Editing a nanobody against the toxin RelE

The starting design was a 113-residue nanobody (VHH) that sat against a helix of RelE from Erysipelotrichales and the loops beside it. All complexes were modelled, so both the structures and the binding outcomes are predictions rather than measurements.

Target sequence: MNWDYVLTEEAKKDFKKMDGTQKQIVLAMLEKLRINPLPKFKGGYGIPLGNDTTTGNLSTYLKLKARGFGIRIVYELIEEDGISKVIVIGMREDKKVYKQAVKRIRQQKAD

Starting nanobody: QVQLQESGGGLVQAGGSLRLSCAASGNVFIIYVMGWYRQAPGKEREFVAAILRNGATKYADSVKGRFTISRDNAKNTVYLQMNSLKPEDTAVYYCASNLEAYWGQGTQVTVSS

Predicted starting complex, target first:
């Protein structure tokens, strides 16, 4: 089936801050979301965030890692629409990117 | 879709050299990273080298200084020049694009003592 992605406004700002080399790696990672955004246990590229976080159930939220390049993407998989909604694009350790994702998700739900 | 075809593998004596090629076809405009991975029998596939669209490169520590990745944009082809080959370099070498999103079928490199 056809998969696609969209970026939140915050994720667009994350992307704009990156240099040209980092942007190329992010674009390569986003192409993986067009190929198969499903969790790894279903044969996709996504690493689930799980539902034992302090933010409640995150079972529809996943991440991509670019090993060796230090870039992480957190996205929400809207499987019924075939869309990956990109929440965070970051260069930091998983914990910092994860906390940023949690903050943005909470803000999104409050709106 | 992207198709990748490797060539240039073979048998070589330790200390020798080989040049691998990977030709990309199909929707090449979505390729931002081209790279090489290798898999020895009984081992996990491992990263070897990558080249980005802007020319930046990255190498695994085990091959740094011996292997060189390069690109011919006119031919949509990347090359892996492998010098000072060791028996430990024996593996099937795979071309991949966009961080393991698309794979070639692999080419065997065997380095004999």
């Amino acid at each position: 089936m056809n998969w696609d992605y969209v970026l939140t406004e915050e994720a667009k700002k994350d992307f704009k801050k990156m240099d040209g080399t980092q942007k190329q790696i992010v674009l390569a990672m986003l192409e993986k979301l067009r190929i198969n955004p499903l969790p790894k246990f279903k044969g996709g590229y996504g690493i689930p965030l799980g539902n034992d976080t302090t933010t409640g159930n995150l079972s529809t939220y996943l991440k991509l890692k670019a090993r060796g390049f230090g870039i992480r993407i957190v996205y929400e998989l809207i499987e019924e629409d075939g869309i990956s909604k990109v929440i965070v694009i970051g260069m930091r350790e998983d914990k910092k990117v994860y906390k940023q994702a949690v903050k943005r998700i909470r803000q999104q739900k409050a709106d | 879709q992207v198709q990748l075809q490797e060539s240039g593998g073979g048998l070589v004596q330790a200390g020798g050299s080989l040049r691998l090629s990977c030709a990309a076809s199909g929707n090449v405009f979505i390729i931002y990273v081209m790279g090489w991975y290798r898999q020895a029998p009984g081992k996990e596939r491992e990263f070897v080298a990558a080249i980005l669209r802007n020319g930046a490169t990255k190498y695994a520590d085990s091959v740094k200084g011996r292997f060189t990745i390069s690109r011919d944009n006119a031919k949509n082809t990347v090359y892996l020049q492998m010098n000072s080959l060791k028996p430990e370099d024996t593996a099937v070498y795979y071309c991949a694009s966009n961080l393991e999103a698309y794979w070639g079928q692999g080419t065997q490199v065997t380095v004999s003592s």

Numbering is sequential along each chain and follows no antibody scheme. In CDR1, I30 and Y32 lay against the target's helix. In CDR2, L52, R53 and N54 gathered around target Q24, while K58 reached the loop at target G68 and F69. In CDR3, N98 and L99 met target A28, and A101 and Y102 reached target Y45 and I35, respectively. Every edit was to the nanobody, and each round was compared with the best design so far, the baseline.

Round 1 tried Y32M and L99Y, and the design ranked far lower. Binder Y32 had packed against target L27 and A28, and L99 against target A28 and F69. The variant had no reliable pose, so its contacts are unknown. Losing a flat ring at one site or adding a bulky one at the other could each have spoiled the fit.

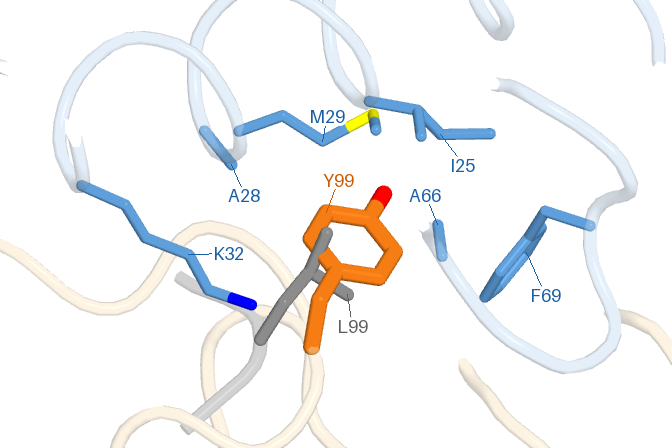
L99Y beside target A28, K32 and F69, with the old side chain gray, the new one orange and target residues blue. In every panel, a dashed line is a polar contact in that particular model; some don't hold up in repeat predictions, and the text doesn't count them.

Round 2 paired R53H with K58M, and the modelled interaction got much weaker. Binder R53 had bonded to target Q24 through a backbone hydrogen bond, while K58 lay against target G68 and F69 and hydrogen-bonded to the G68 backbone. Methionine lacks lysine's amino group, a plausible cost, though the model found no convincing placement to confirm it.

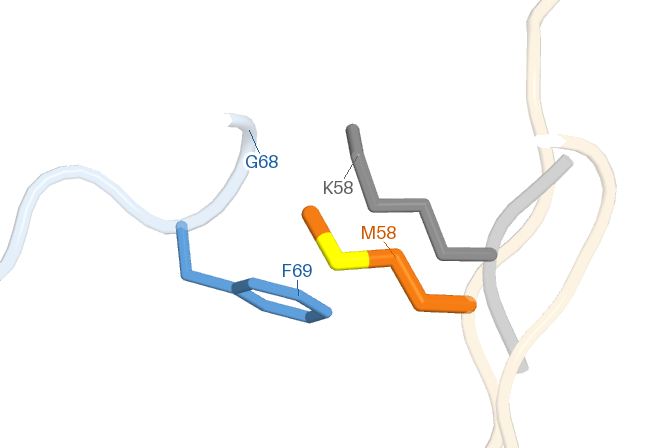
K58M with target G68 and F69.

With L52Y, K58H and L99E in round 3, the modelled interface deteriorated sharply. Binder L52 had nestled among target T21, Q24, I25 and F69, where tyrosine may have been too large. Histidine shortened the reach of position 58, and glutamate brought charge to a hydrophobic contact at 99. The pose was too uncertain to choose among these explanations.

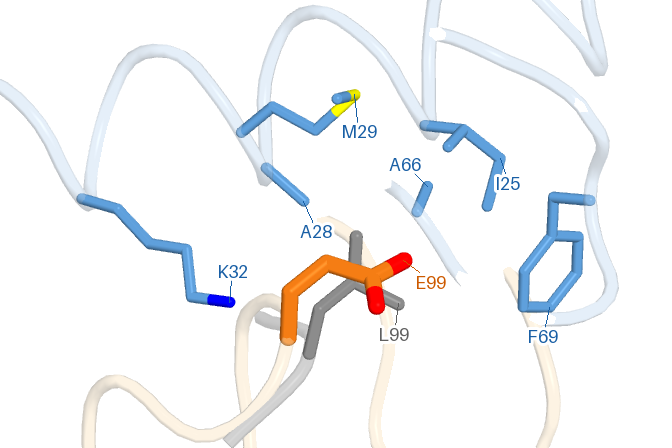
L99E near target A28 and F69, with the variant laid onto the earlier design's pose.

Round 4 brought V33N in CDR1 and A56Y in CDR2, and ranked far below the baseline. Binder V33 had only grazed target Q24, I25 and A28, and A56 had brushed target T21. No dependable complex emerged. A light contact may still leave little room for a polar group or a large ring.

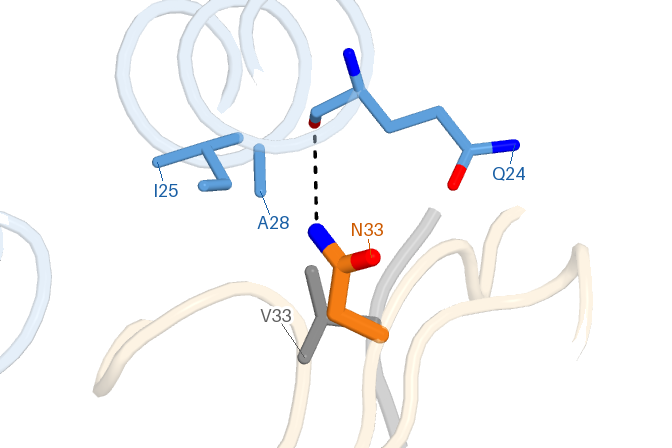
V33N with target Q24, I25 and A28.

Round 5 made L99I and A101S, and the modelled interaction got stronger. Isoleucine kept leucine's packing on target A28 and F69 and its backbone hydrogen bond to target K32, and also reached target A66. Serine retained the backbone bond to target Y45 and added a hydrogen bond to K32. Either the reshaped hydrophobic side chain or the new hydroxyl could have helped, and both entered the baseline.

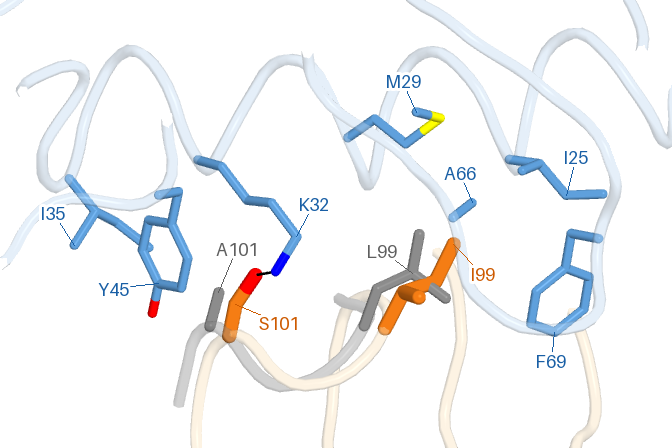
L99I and A101S among target K32, Y45, A66 and F69.

S101I and Y102M followed in round 6, and the design ranked much lower. Binder I101 packed against target E31, K32 and I35 but gave up serine's hydrogen bond to K32. M102 made no lasting contact where tyrosine had met I35. Elsewhere, binder K58 lost its bond to target G68 and I99 left target A28, suggesting that the new packing came at the expense of the wider fit.

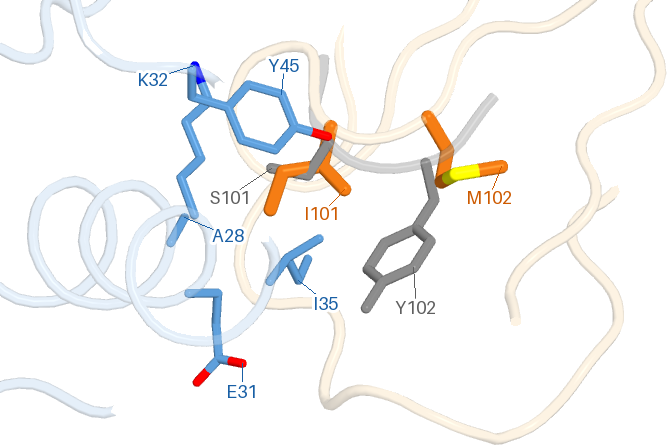
S101I and Y102M near target E31, K32, I35 and Y45.

In round 7, N54T and I99E left the modelled interaction far weaker. Binder N54 had hydrogen-bonded to target T21, and I99 had occupied the patch formed by target A28, A66 and F69. Burying a carboxylate on such a nonpolar surface is usually costly, but with an unresolved pose and another edit present, that remained an inference.

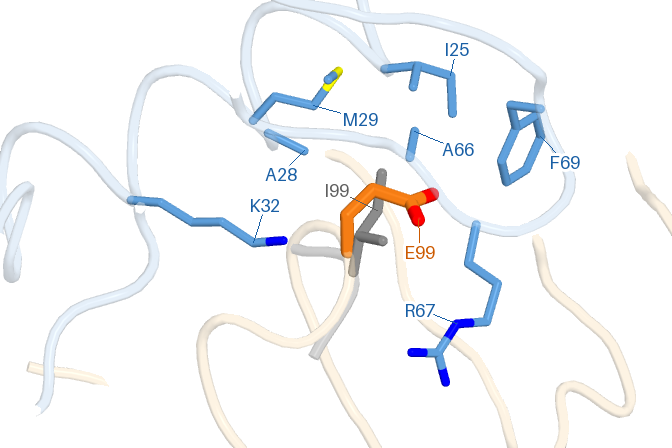
I99E with target A28, A66 and F69.

Round 8 combined Y32N and A56L, and the modelled interface deteriorated badly. Asparagine offered little to replace the binder's tyrosine ring over target L27 and A28, while leucine added bulk near target T21. The model could not place this variant with confidence.

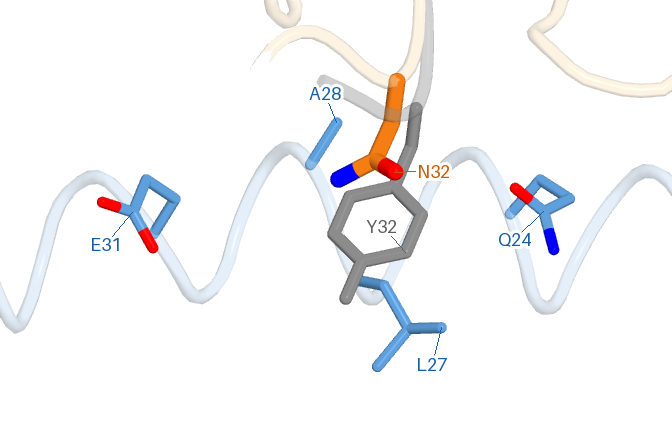
Y32N with target Q24, L27, A28 and E31.

Round 9 introduced V28I, I30T and Y102V, and the modelled interface improved. Binder position 28 had no steady contact before or after, T30 packed against target E31 as isoleucine had, and V102 gave up the packing on target I35. Binder S101 now rested against target K32 instead of hydrogen-bonding to it. These contacts did not explain the gain, and all three edits were carried forward together.

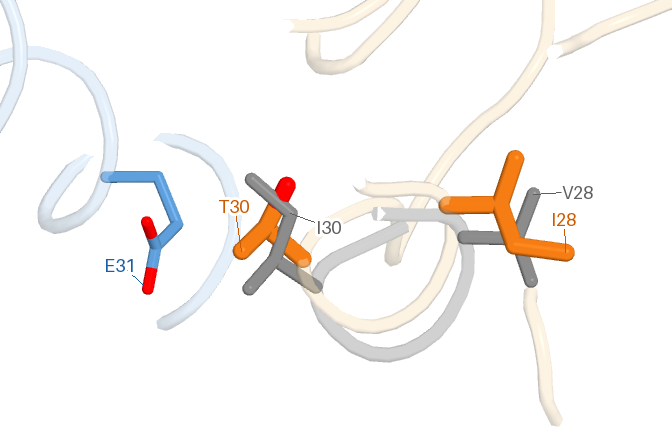
I30T and V28I, shown with target E31.

Round 10 tested N54T alone, and it ranked lower. Threonine still packed against target Q24, but the hydrogen bond to target T21 disappeared. Asparagine's amide extends farther than threonine's hydroxyl, so this position probably needed a polar group with the right reach.

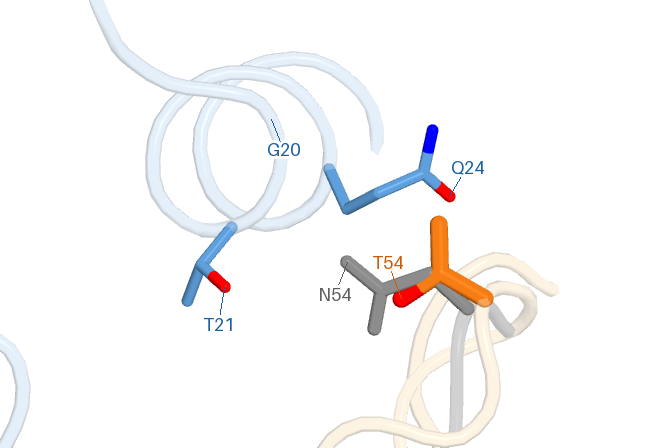
N54T beside target G20, T21 and Q24.

Round 11 made Y32F, L52I and I99V, and the modelled interaction became much weaker. Binder F32 kept target L27, A28 and E31 but lost Q24, and I52 lost target I25, which binder V33 picked up. V99 retained target A66 and gained M29, but left I25, A28 and F69. Chemically mild edits had together thinned the packing, which may explain so large a drop.

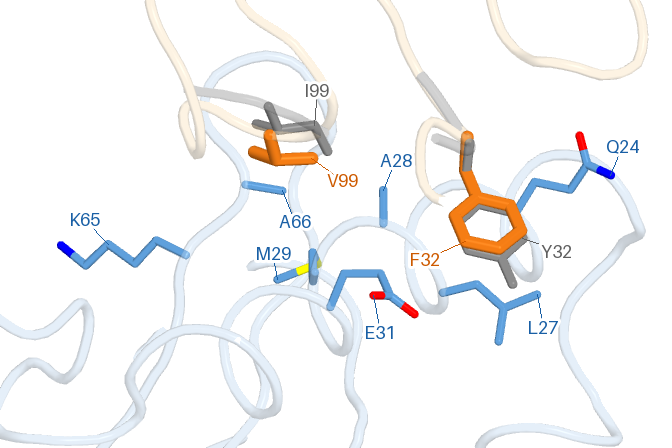
I99V and Y32F with target Q24, L27, A28, M29, E31 and A66.

With T30W in round 12, the design ranked below the baseline. Tryptophan packed against target E31 just as threonine had, and binder R53 and N54 gained backbone hydrogen bonds to target Q24. The contacts gave no reason for the decline, though the large ring had found no additional partner.

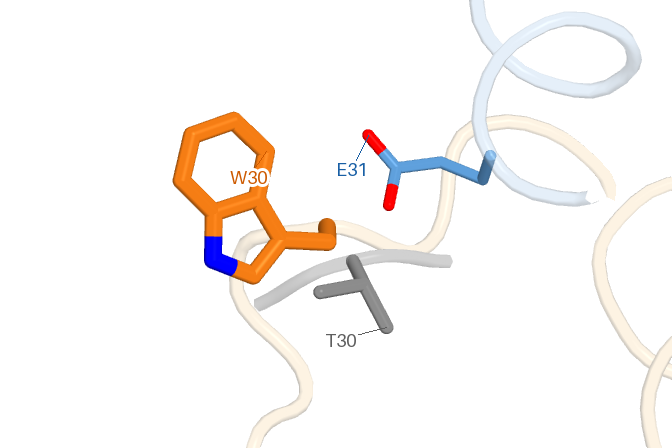
T30W next to target E31.

Round 13 paired Y32N with S101D, and the modelled interface deteriorated greatly. Binder Y32 by then spanned target Q24, L27, A28 and E31, too broad a surface for asparagine to be likely to cover. Aspartate at 101 might have complemented target K32, but no trustworthy pose formed, and its own effect stayed unknown.

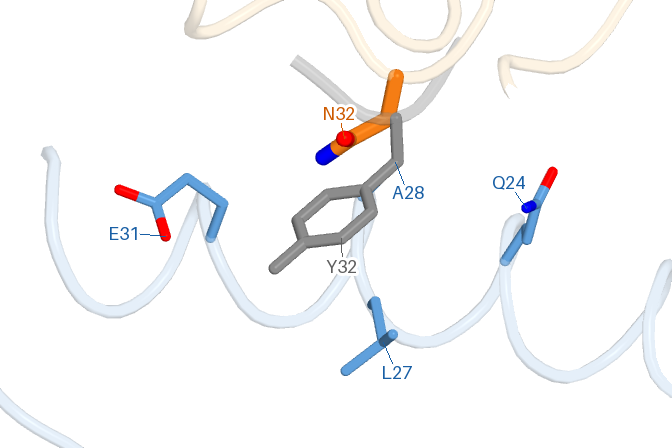
Y32N alongside target Q24, L27, A28 and E31.

R53Y was the only edit in round 14, and it ranked far lower. Binder R53 had made only a glancing contact with target Q24, yet replacing it left no well-defined complex. That contact could not account for the loss. Arginine's charge or flexibility may have mattered, or the ring may have crowded the loop.

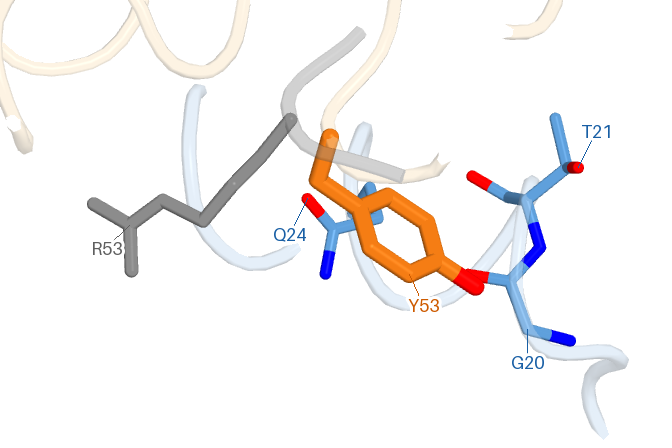
R53Y near target G20, T21 and Q24, with the variant laid onto the earlier design's pose.

Round 15 tried L52V, and the modelled interaction grew stronger. Binder L52 had packed against target T21, Q24 and I25, whereas valine kept only Q24, and binder V33 gained packing on I25. The smaller side chain may have let the surfaces settle together, although the same V33 contact had appeared in round 11, so it was no guarantee of a gain. V52 joined the baseline.

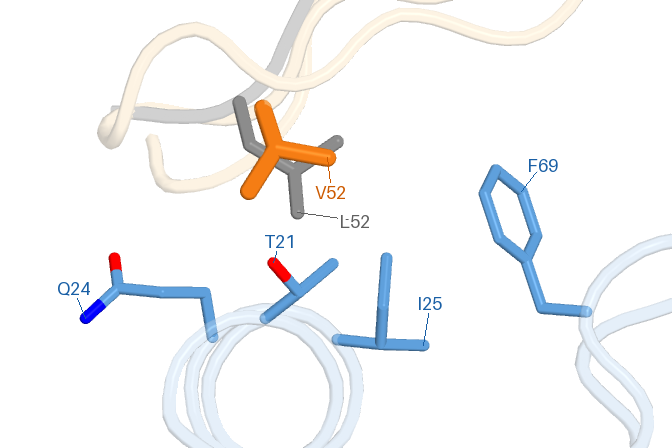
L52V with target T21, Q24, I25 and F69.

In round 16, V33G made the modelled interaction far weaker. Binder V33 had been packing against target I25 and A28, and without it the model reached no confident placement. Glycine probably left a gap against the helix and may also have loosened the nanobody's backbone.

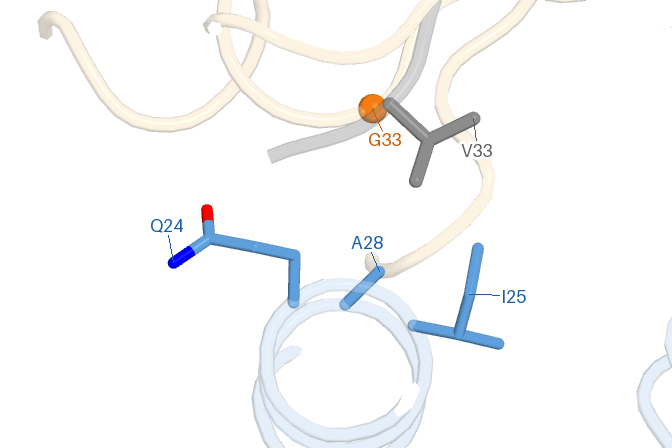
V33G near target Q24, I25 and A28, with the variant laid onto the earlier design's pose.

Round 17 joined R53Y with V102E, and the design ranked much lower. The original binder residues had only skimmed target Q24 and I35, respectively, and the variant's pose was unreliable. R53Y had already caused a similar drop alone, so this said little about glutamate at 102.

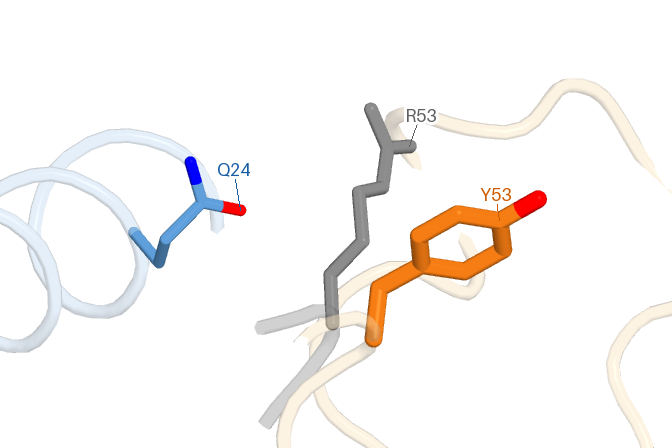
R53Y beside target Q24, with the variant laid onto the earlier design's pose.

Round 18 made Y32I, A50G and N54P, and the modelled interface deteriorated steeply. The edits removed the binder's ring from the target helix, a methyl group that grazed target F69, and the amide that bonded to target T21. Proline also restricts a loop's backbone. With no credible pose, their separate costs could not be told apart.

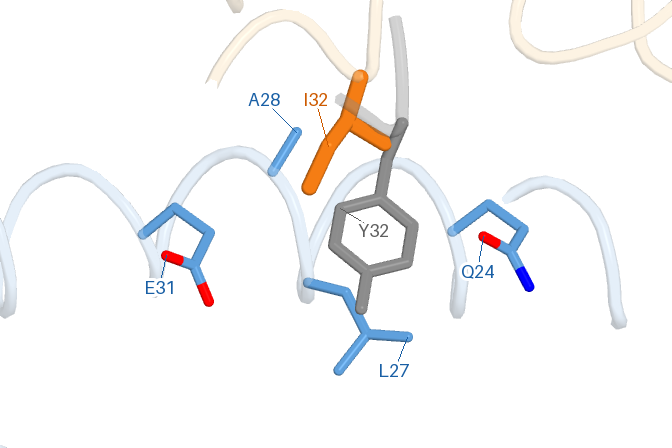
Y32I with target Q24, L27, A28 and E31.

The best design was the one from round 15, carrying V28I, I30T, L52V, L99I, A101S and Y102V. It ranked far higher than the start, and its interface was predicted with confidence.

Final nanobody: QVQLQESGGGLVQAGGSLRLSCAASGNIFTIYVMGWYRQAPGKEREFVAAIVRNGATKYADSVKGRFTISRDNAKNTVYLQMNSLKPEDTAVYYCASNIESVWGQGTQVTVSS

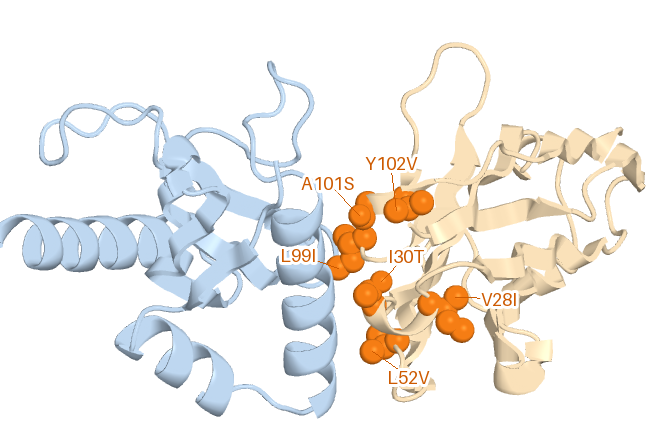
The final complex, with the target pale blue, the nanobody pale orange and side chains that differ from the start as orange spheres.

On this target, the predictions favor close, moderately sized hydrophobic packing along the helix. That means valine at binder position 33 against target I25 and A28, a compact valine at 52 beside target Q24, and isoleucine at 99 against target I25, A66 and F69. They also favor tyrosine at binder position 32, covering target Q24, L27, A28 and E31, although its replacements were only tested alongside other edits.

Around that packing, the favored design had polar partners: binder N54 bonding to target T21, K58 to the backbone of target G68, S101 to target Y45, and the unedited E100 forming a salt bridge with target R67. The clearest things to avoid, each predicted to hurt on its own, are glycine at binder position 33, tyrosine at 53, threonine at 54 and tryptophan at 30. Glutamate at 99, bulk at 56 and replacing K58 also look unfavorable, on the weaker evidence of combined edits.